An aspartate stands among the hydrophobic side chains of this site, its negative charge right beside a valine on the same short helix. It belongs to the target, the LytTr DNA-binding region from Gemmatirosa kalamazoonensis, and the binder was a 121-residue nanobody. All structures and outcomes here come from computational prediction rather than measurement, so real binding may differ.

Target sequence: MYDPGTHFVMLHVEEIDWIEAAASYVRVHARDRVFVLRGTMSALEQRLDLRQFARIHRSTIVNVDRVREIRPERHGDYDIVLADGRTLRLGRAYRETLLGR

Starting nanobody: QVQLVESGGGSVQAGGSLRLSCAASGVTSDIRGEGWFRQAPGKQREFVAAISLRDGSTYYADSVKGRFTITRDNAKNTMYLQMDSLKPEDTAVYYCNALVYIGPGYFRLYWGQGTQVTVSS

Backbone model:
Amino acid sequence: MYDPGTHFVMLHVEEIDWIEAAASYVRVHARDRVFVLRGTMSALEQRLDLRQFARIHRSTIVNVDRVREIRPERHGDYDIVLADGRTLRLGRAYRETLLGR
Amino acid sequence: QVQLVESGGGSVQAGGSLRLSCAASGVTSDIRGEGWFRQAPGKQREFVAAISLRDGSTYYADSVKGRFTITRDNAKNTMYLQMDSLKPEDTAVYYCNALVYIGPGYFRLYWGQGTQVTVSS
């Protein structure tokens, strides 16, 4: 992963917690750091190890190894709680990725 | 497929201890994480503890931190919940679960059938 504001930094995949879309960029959250890369969620999804990462929302990919809890919410919705307590929404269209058919 | 069987539930006096077990069978090589949840009568199921099979990291709900300990015997595919200093508020059906890789970008959450824990004052 590259940090365009400082210098080239090696980022181990296990350090990535979650990734979000931000217009024409994606924001890669690795512990307390954020790396901004030009690209789309679809393009990034093609590059990621999908044995470790799952798309949970049109704007969100999560590292499954960093998932602490899949929390039921009202009306059959779910939240994904990460190791650091961050809560992300599981989109209805993506429910199959973590809950099965 | 993965099947989960809880055991070790029962009745105990407040201040006592219990150890729950969750034995996993089936295609267990793809389990990525396991956890414990509980549900008291009239309440929603709530998170208790979880363990990552990748690095062994453990996580606890605030209400049990310091009293409960989650561990895993990877050779036996069995997760444990040591529950010490039990309180009447810990009374619930306890469920284990496992998050399992089933294909690129797809995971599945399996649940056990639950085991009753009753803590009397």

Numbering is sequential along each chain, with no antibody scheme. At the start, the aspartate, Asp65, formed a salt bridge with the binder's Arg54, while the binder's CDR3 loop reached from the target's Leu50 past Val64 and Ile70 to Gly100.

## Gly105 and Phe107

G105S+F107Y, both in CDR3, weakened the modelled interaction. The binder's Gly105 had made a backbone hydrogen bond with the target's Leu50. Its Phe107 had lain against the target's Ala54, Val64 and Leu98, with a backbone bond to Thr97. The variant could not be placed reliably. A hydroxyl may suit that hydrophobic patch poorly, though the serine could also be responsible.

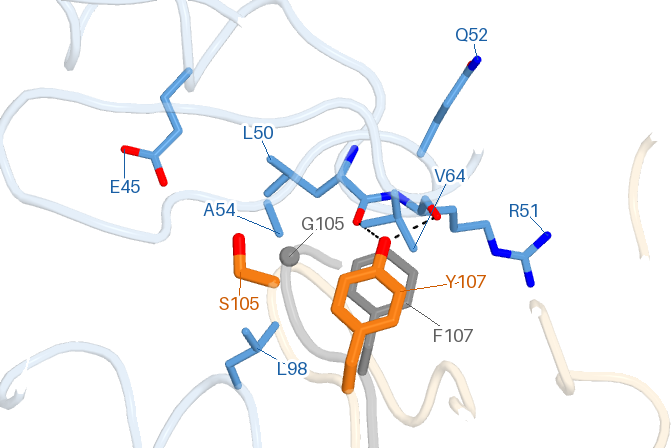
G105S+F107Y near the target's Leu50, Ala54, Val64 and Leu98, with old side chains gray, new ones orange and target residues blue. Each close-up shows one of several predicted models, with close polar atoms joined by dashes; the text follows the consensus of the predictions, so the two can differ.

## Leu99

With L99R in CDR3, the modelled interaction got weaker. The leucine had rested on the target's Val64 and Ile70, and no dependable pose emerged with arginine. Burying a charge against those nonpolar side chains was probably costly.

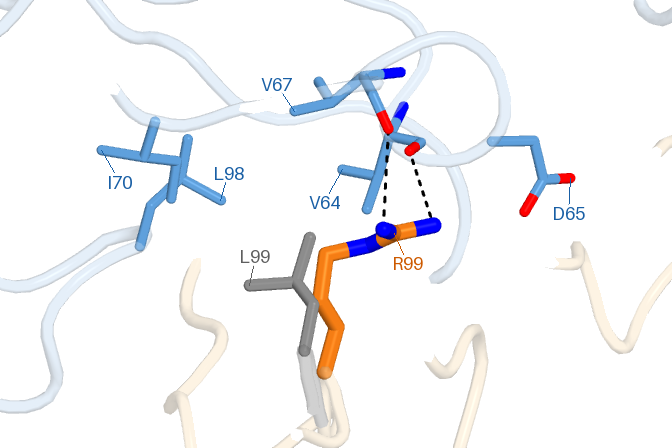
L99R with the target's Val64, Asp65 and Ile70.

## Gly105 and Arg108

G105D+R108H also gave a weaker modelled interaction. In the binder, Gly105 had bonded to the target's Leu50 backbone and Arg108 had leaned on the target's Gly100. The variant's position was uncertain, so neither substitution could be singled out.

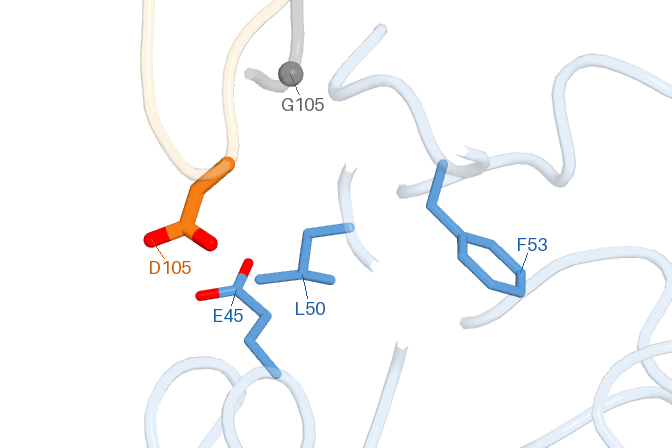
G105D near the target's Glu45, Leu50 and Phe53.

## Pro104 and Tyr106

The CDR3 pair P104E+Y106L lowered the predicted strength of the interaction. The proline had only grazed the target's Leu50, while the tyrosine covered Thr97. No clear pose remained, perhaps because the loop lost the proline's stiffness or the ring's broad face.

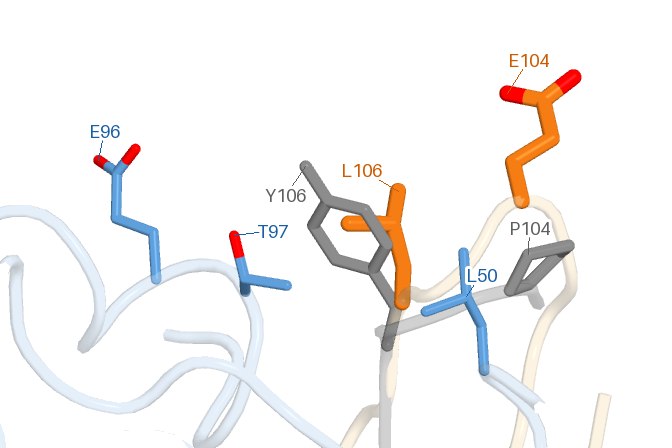
P104E+Y106L with the target's Leu50, Glu96 and Thr97.

## Tyr106 and Phe107

Y106Q+F107E left the modelled interaction weaker. It replaced the rings lying on the target's Thr97 and on its Ala54, Val64 and Leu98 with polar side chains, and the binder found no settled position. Glutamate seems a poor match for that greasy patch, although it was not tested alone.

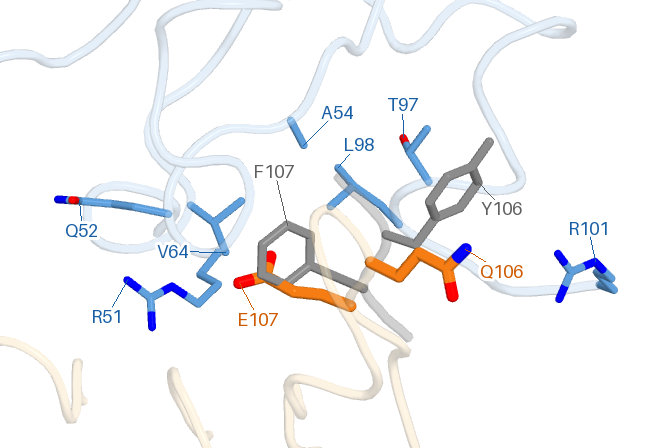
Y106Q+F107E, overlaid on the earlier design's pose, near the target's Val64, Thr97 and Leu98.

## Tyr59 and Gly105

Under Y59E+G105Y, the modelled interaction weakened. The binder's Tyr59, in CDR2, had packed against the target's Arg68 and Ala83, and the variant had no trustworthy pose. Glutamate could in principle pair with arginine, but losing the ring, or adding bulk at the binder's Gly105 beside the target's Leu50, may have mattered more.

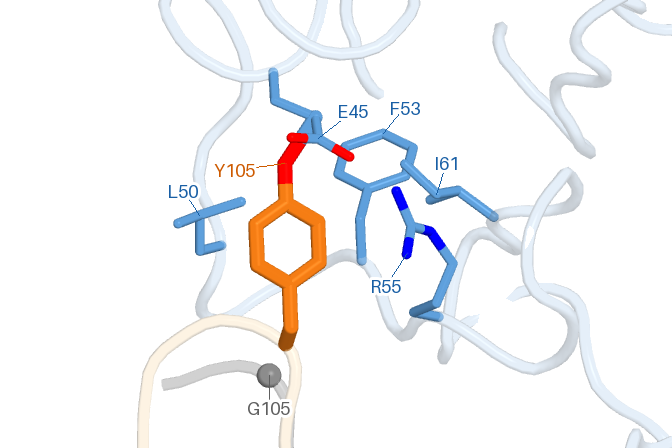
G105Y near the target's Glu45, Leu50, Phe53 and Arg55.

## Arg108

R108L alone made the modelled interaction weaker. The arginine had touched the target's Gly100, and with leucine the placement became unreliable. That modest contact does not explain the loss, though a long, polar side chain may be preferred here.

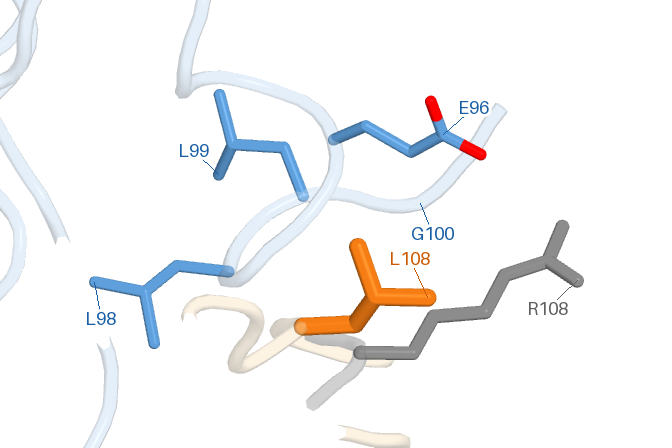
R108L, overlaid on the earlier design's pose, near the target's Leu99 and Gly100.

## Arg32 and Tyr101

For R32Y+Y101R, the predicted interaction was weaker, so the starting nanobody remained the best design so far. Both binder residues had engaged the target's Arg51: Arg32 in CDR1 through a hydrogen bond to its backbone, Tyr101 in CDR3 through packing. The variant's pose was unresolved. Losing that bond, or bringing like charges together, could account for it.

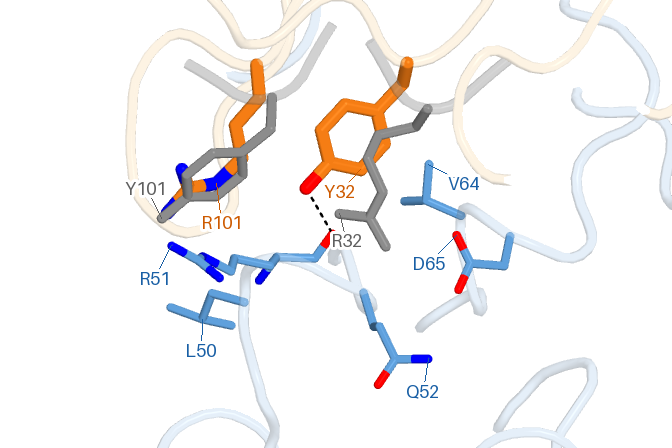
R32Y+Y101R with the target's Arg51, Val64 and Asp65.

## Gly33

G33L, in CDR1, made the modelled interaction much stronger and became the best design so far. The glycine had made no lasting contact, whereas leucine packed against the target's Val67 and Arg68. The binder's framework residues Phe37 and Trp111 also gained contact with the target's Pro72. Leucine probably filled an empty space against the valine and the arginine's aliphatic stem, helping the wider face to seat.

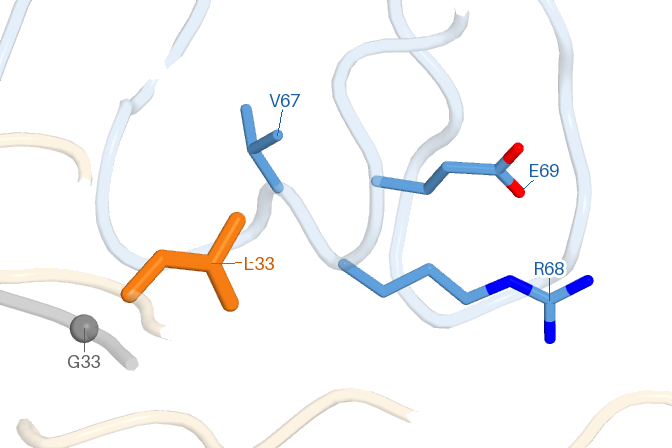
G33L beside the target's Val67, Arg68 and Glu69.

## Thr28 and Ser52

Adding T28I+S52V strengthened the modelled interaction, and both were carried forward. The binder's position 28, in CDR1, had no steady contact before or after. In CDR2, Ser52 had brushed the target's Asp65, and valine lightly reached Val67 and Arg68 too, while the binder's Tyr106 lost a contact with the target's Glu96. Valine may have extended the nonpolar surface, but the credit cannot be divided.

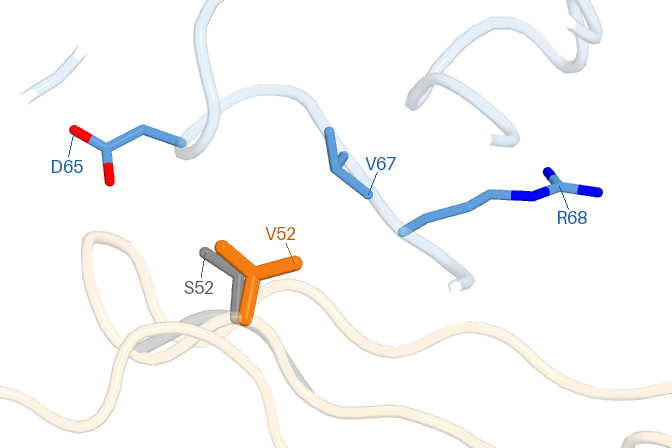
S52V with the target's Asp65, Val67 and Arg68.

## Arg32 and Tyr59

R32D+Y59H weakened the modelled interaction sharply. In the best design so far, the binder's Arg32 both bonded to the target's Arg51 backbone and formed a salt bridge with Asp65, while its Tyr59 covered the target's Arg68 and Ala83. The variant had no reliable pose. Repulsion between aspartates is a plausible cause, though the smaller histidine may have contributed.

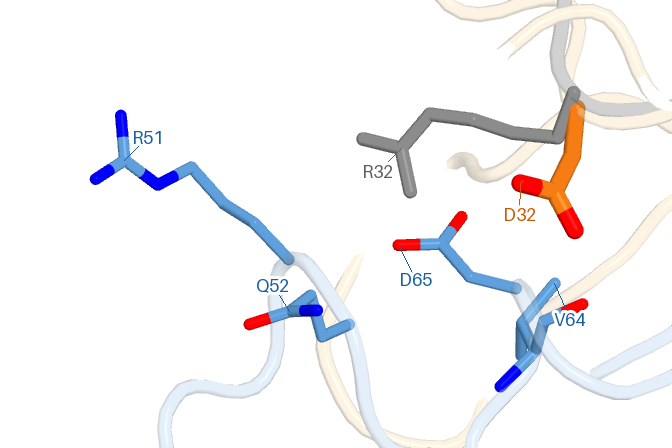
R32D, overlaid on the earlier design's pose, near the target's Arg51 and Asp65.

## Gly105 and Phe107 again

G105L+F107S produced a far weaker modelled interaction. The leucine kept the backbone bond to the target's Leu50, added one to Arg55, and packed on Glu45, Leu50, Phe53 and Ala54. The binder's Pro104 also settled against the target's Leu50. But serine lost the phenylalanine's backbone bonds to the target's Thr97 and Gly100 and scarcely reached its hydrophobic patch, and the binder's Leu109 lost a backbone bond to the target's Leu99. Those losses apparently outweighed the new contacts.

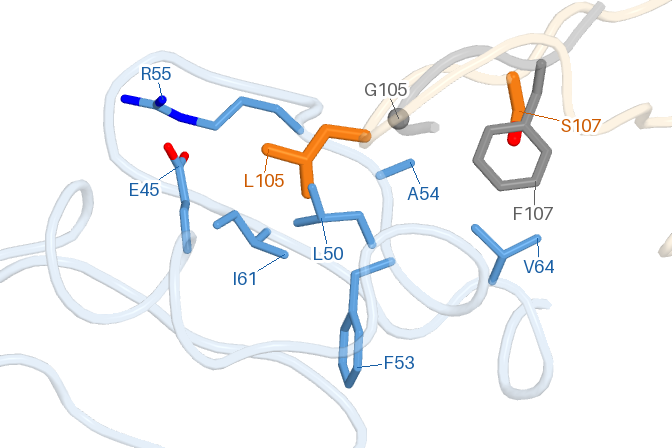
G105L+F107S with the target's Leu50, Phe53, Ala54, Arg55 and Val64.

## Leu53

After L53S, in CDR2, the modelled interaction was essentially unchanged. Neither side chain made steady contact with the target, which probably explains the indifference. The leucine was retained.

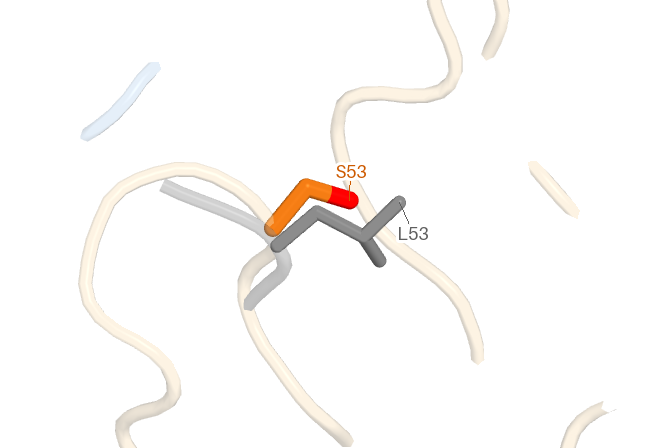
L53S, with no target residue close enough to be drawn.

## Gly103 and Pro104

With G103S+P104D in CDR3, the modelled interaction grew stronger, giving a new best design so far. Both old residues had skimmed the target's Leu50, and neither replacement held a contact. The binder's Gly105 even lost its bond to the target's Leu50, and its Phe107 came off the target's Ala54. The contacts do not explain the gain; polar residues may simply suit an exposed turn.

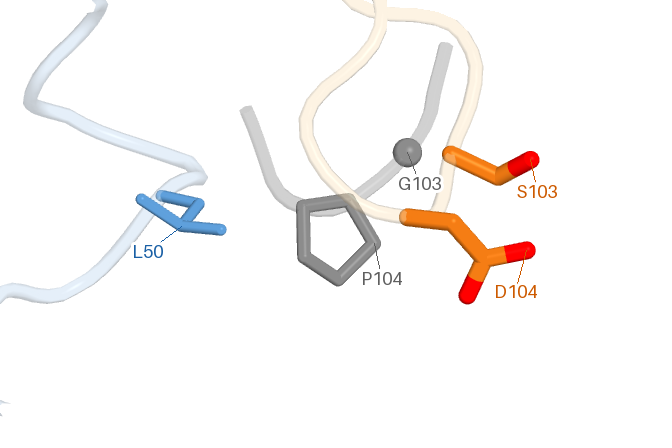
G103S+P104D near the target's Leu50.

## Ala50 and Tyr101

A50V+Y101F weakened the modelled interaction and was dropped. In CDR2, valine packed on the target's Arg68, which alanine had only grazed, and phenylalanine met Arg51 as tyrosine had. The binder's Asp104 and Gly105 engaged the target's Leu50 and its Phe107 returned to Ala54, but its Arg32 stopped packing on the target's Val64. That loss, or the missing hydroxyl, may have mattered.

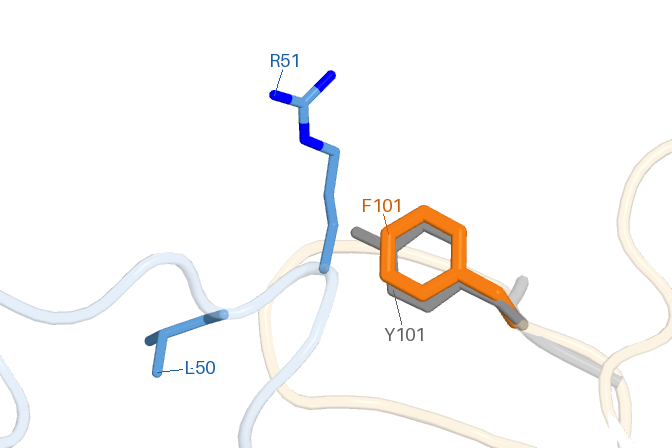
Y101F with the target's Leu50 and Arg51.

## Tyr101

Y101K gave a weaker modelled interaction. Lysine still packed on the target's Arg51 and added a hydrogen bond to its backbone. The binder's Asp104 gained contact with the target's Leu50 and Arg51, and its Gly105 bonded to Leu50 again. Even so, a positive charge probably suited the arginine less well than the tyrosine ring did.

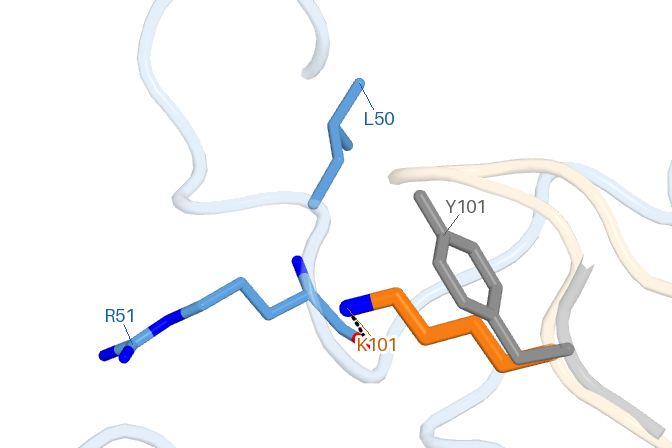
Y101K with the target's Leu50 and Arg51.

## What this target wants

The best design overall carried T28I+G33L+S52V+G103S+P104D. Its modelled interaction was much stronger than at the start, and its interface was predicted with confidence.

Final nanobody: QVQLVESGGGSVQAGGSLRLSCAASGVISDIRLEGWFRQAPGKQREFVAAIVLRDGSTYYADSVKGRFTITRDNAKNTMYLQMDSLKPEDTAVYYCNALVYISDGYFRLYWGQGTQVTVSS

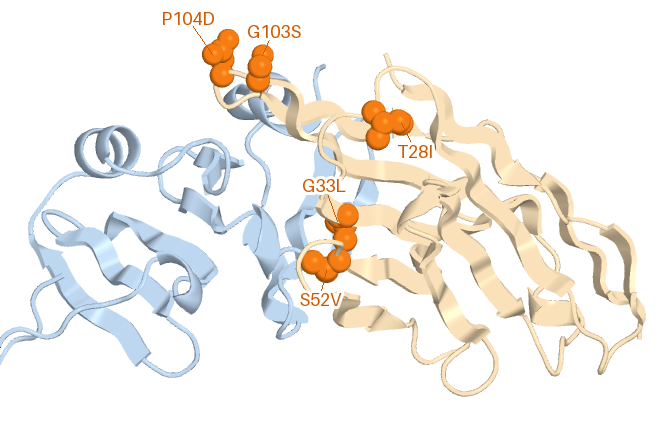
The final complex, target pale blue and binder pale orange, with side chains that differ from the start as orange spheres.

The predictions favored hydrophobic side chains along the target's nonpolar surface. The binder's Leu33, against the target's Val67 and Arg68, was the clearest gain. Its Leu99 and Leu109 covered the target's Ile70, its Phe37 and Trp111 met Pro72, and its Phe107 lay on Val64 and Leu98. Backbone bonds from the binder's Phe107 and Leu109 tied CDR3 to the target's Thr97, Leu99 and Gly100.

Around that core, the predictions favored keeping the binder's Arg32 and Arg54 facing the target's Asp65, along with Arg108 near the target's Leu99. Tyrosines at binder positions 59, 101 and 106 covered the target's Arg68, Arg51 and Thr97, respectively. Binder positions 103 and 104 accepted polar residues.

They disfavored positive charge at binder positions 99 and 101 and leucine at 108. Every variant that replaced the binder's Arg32, Gly105 or Phe107 also had a weaker modelled interaction, though none of these was changed alone. Extra contacts with the target's Leu50 were no guarantee of stronger predicted binding.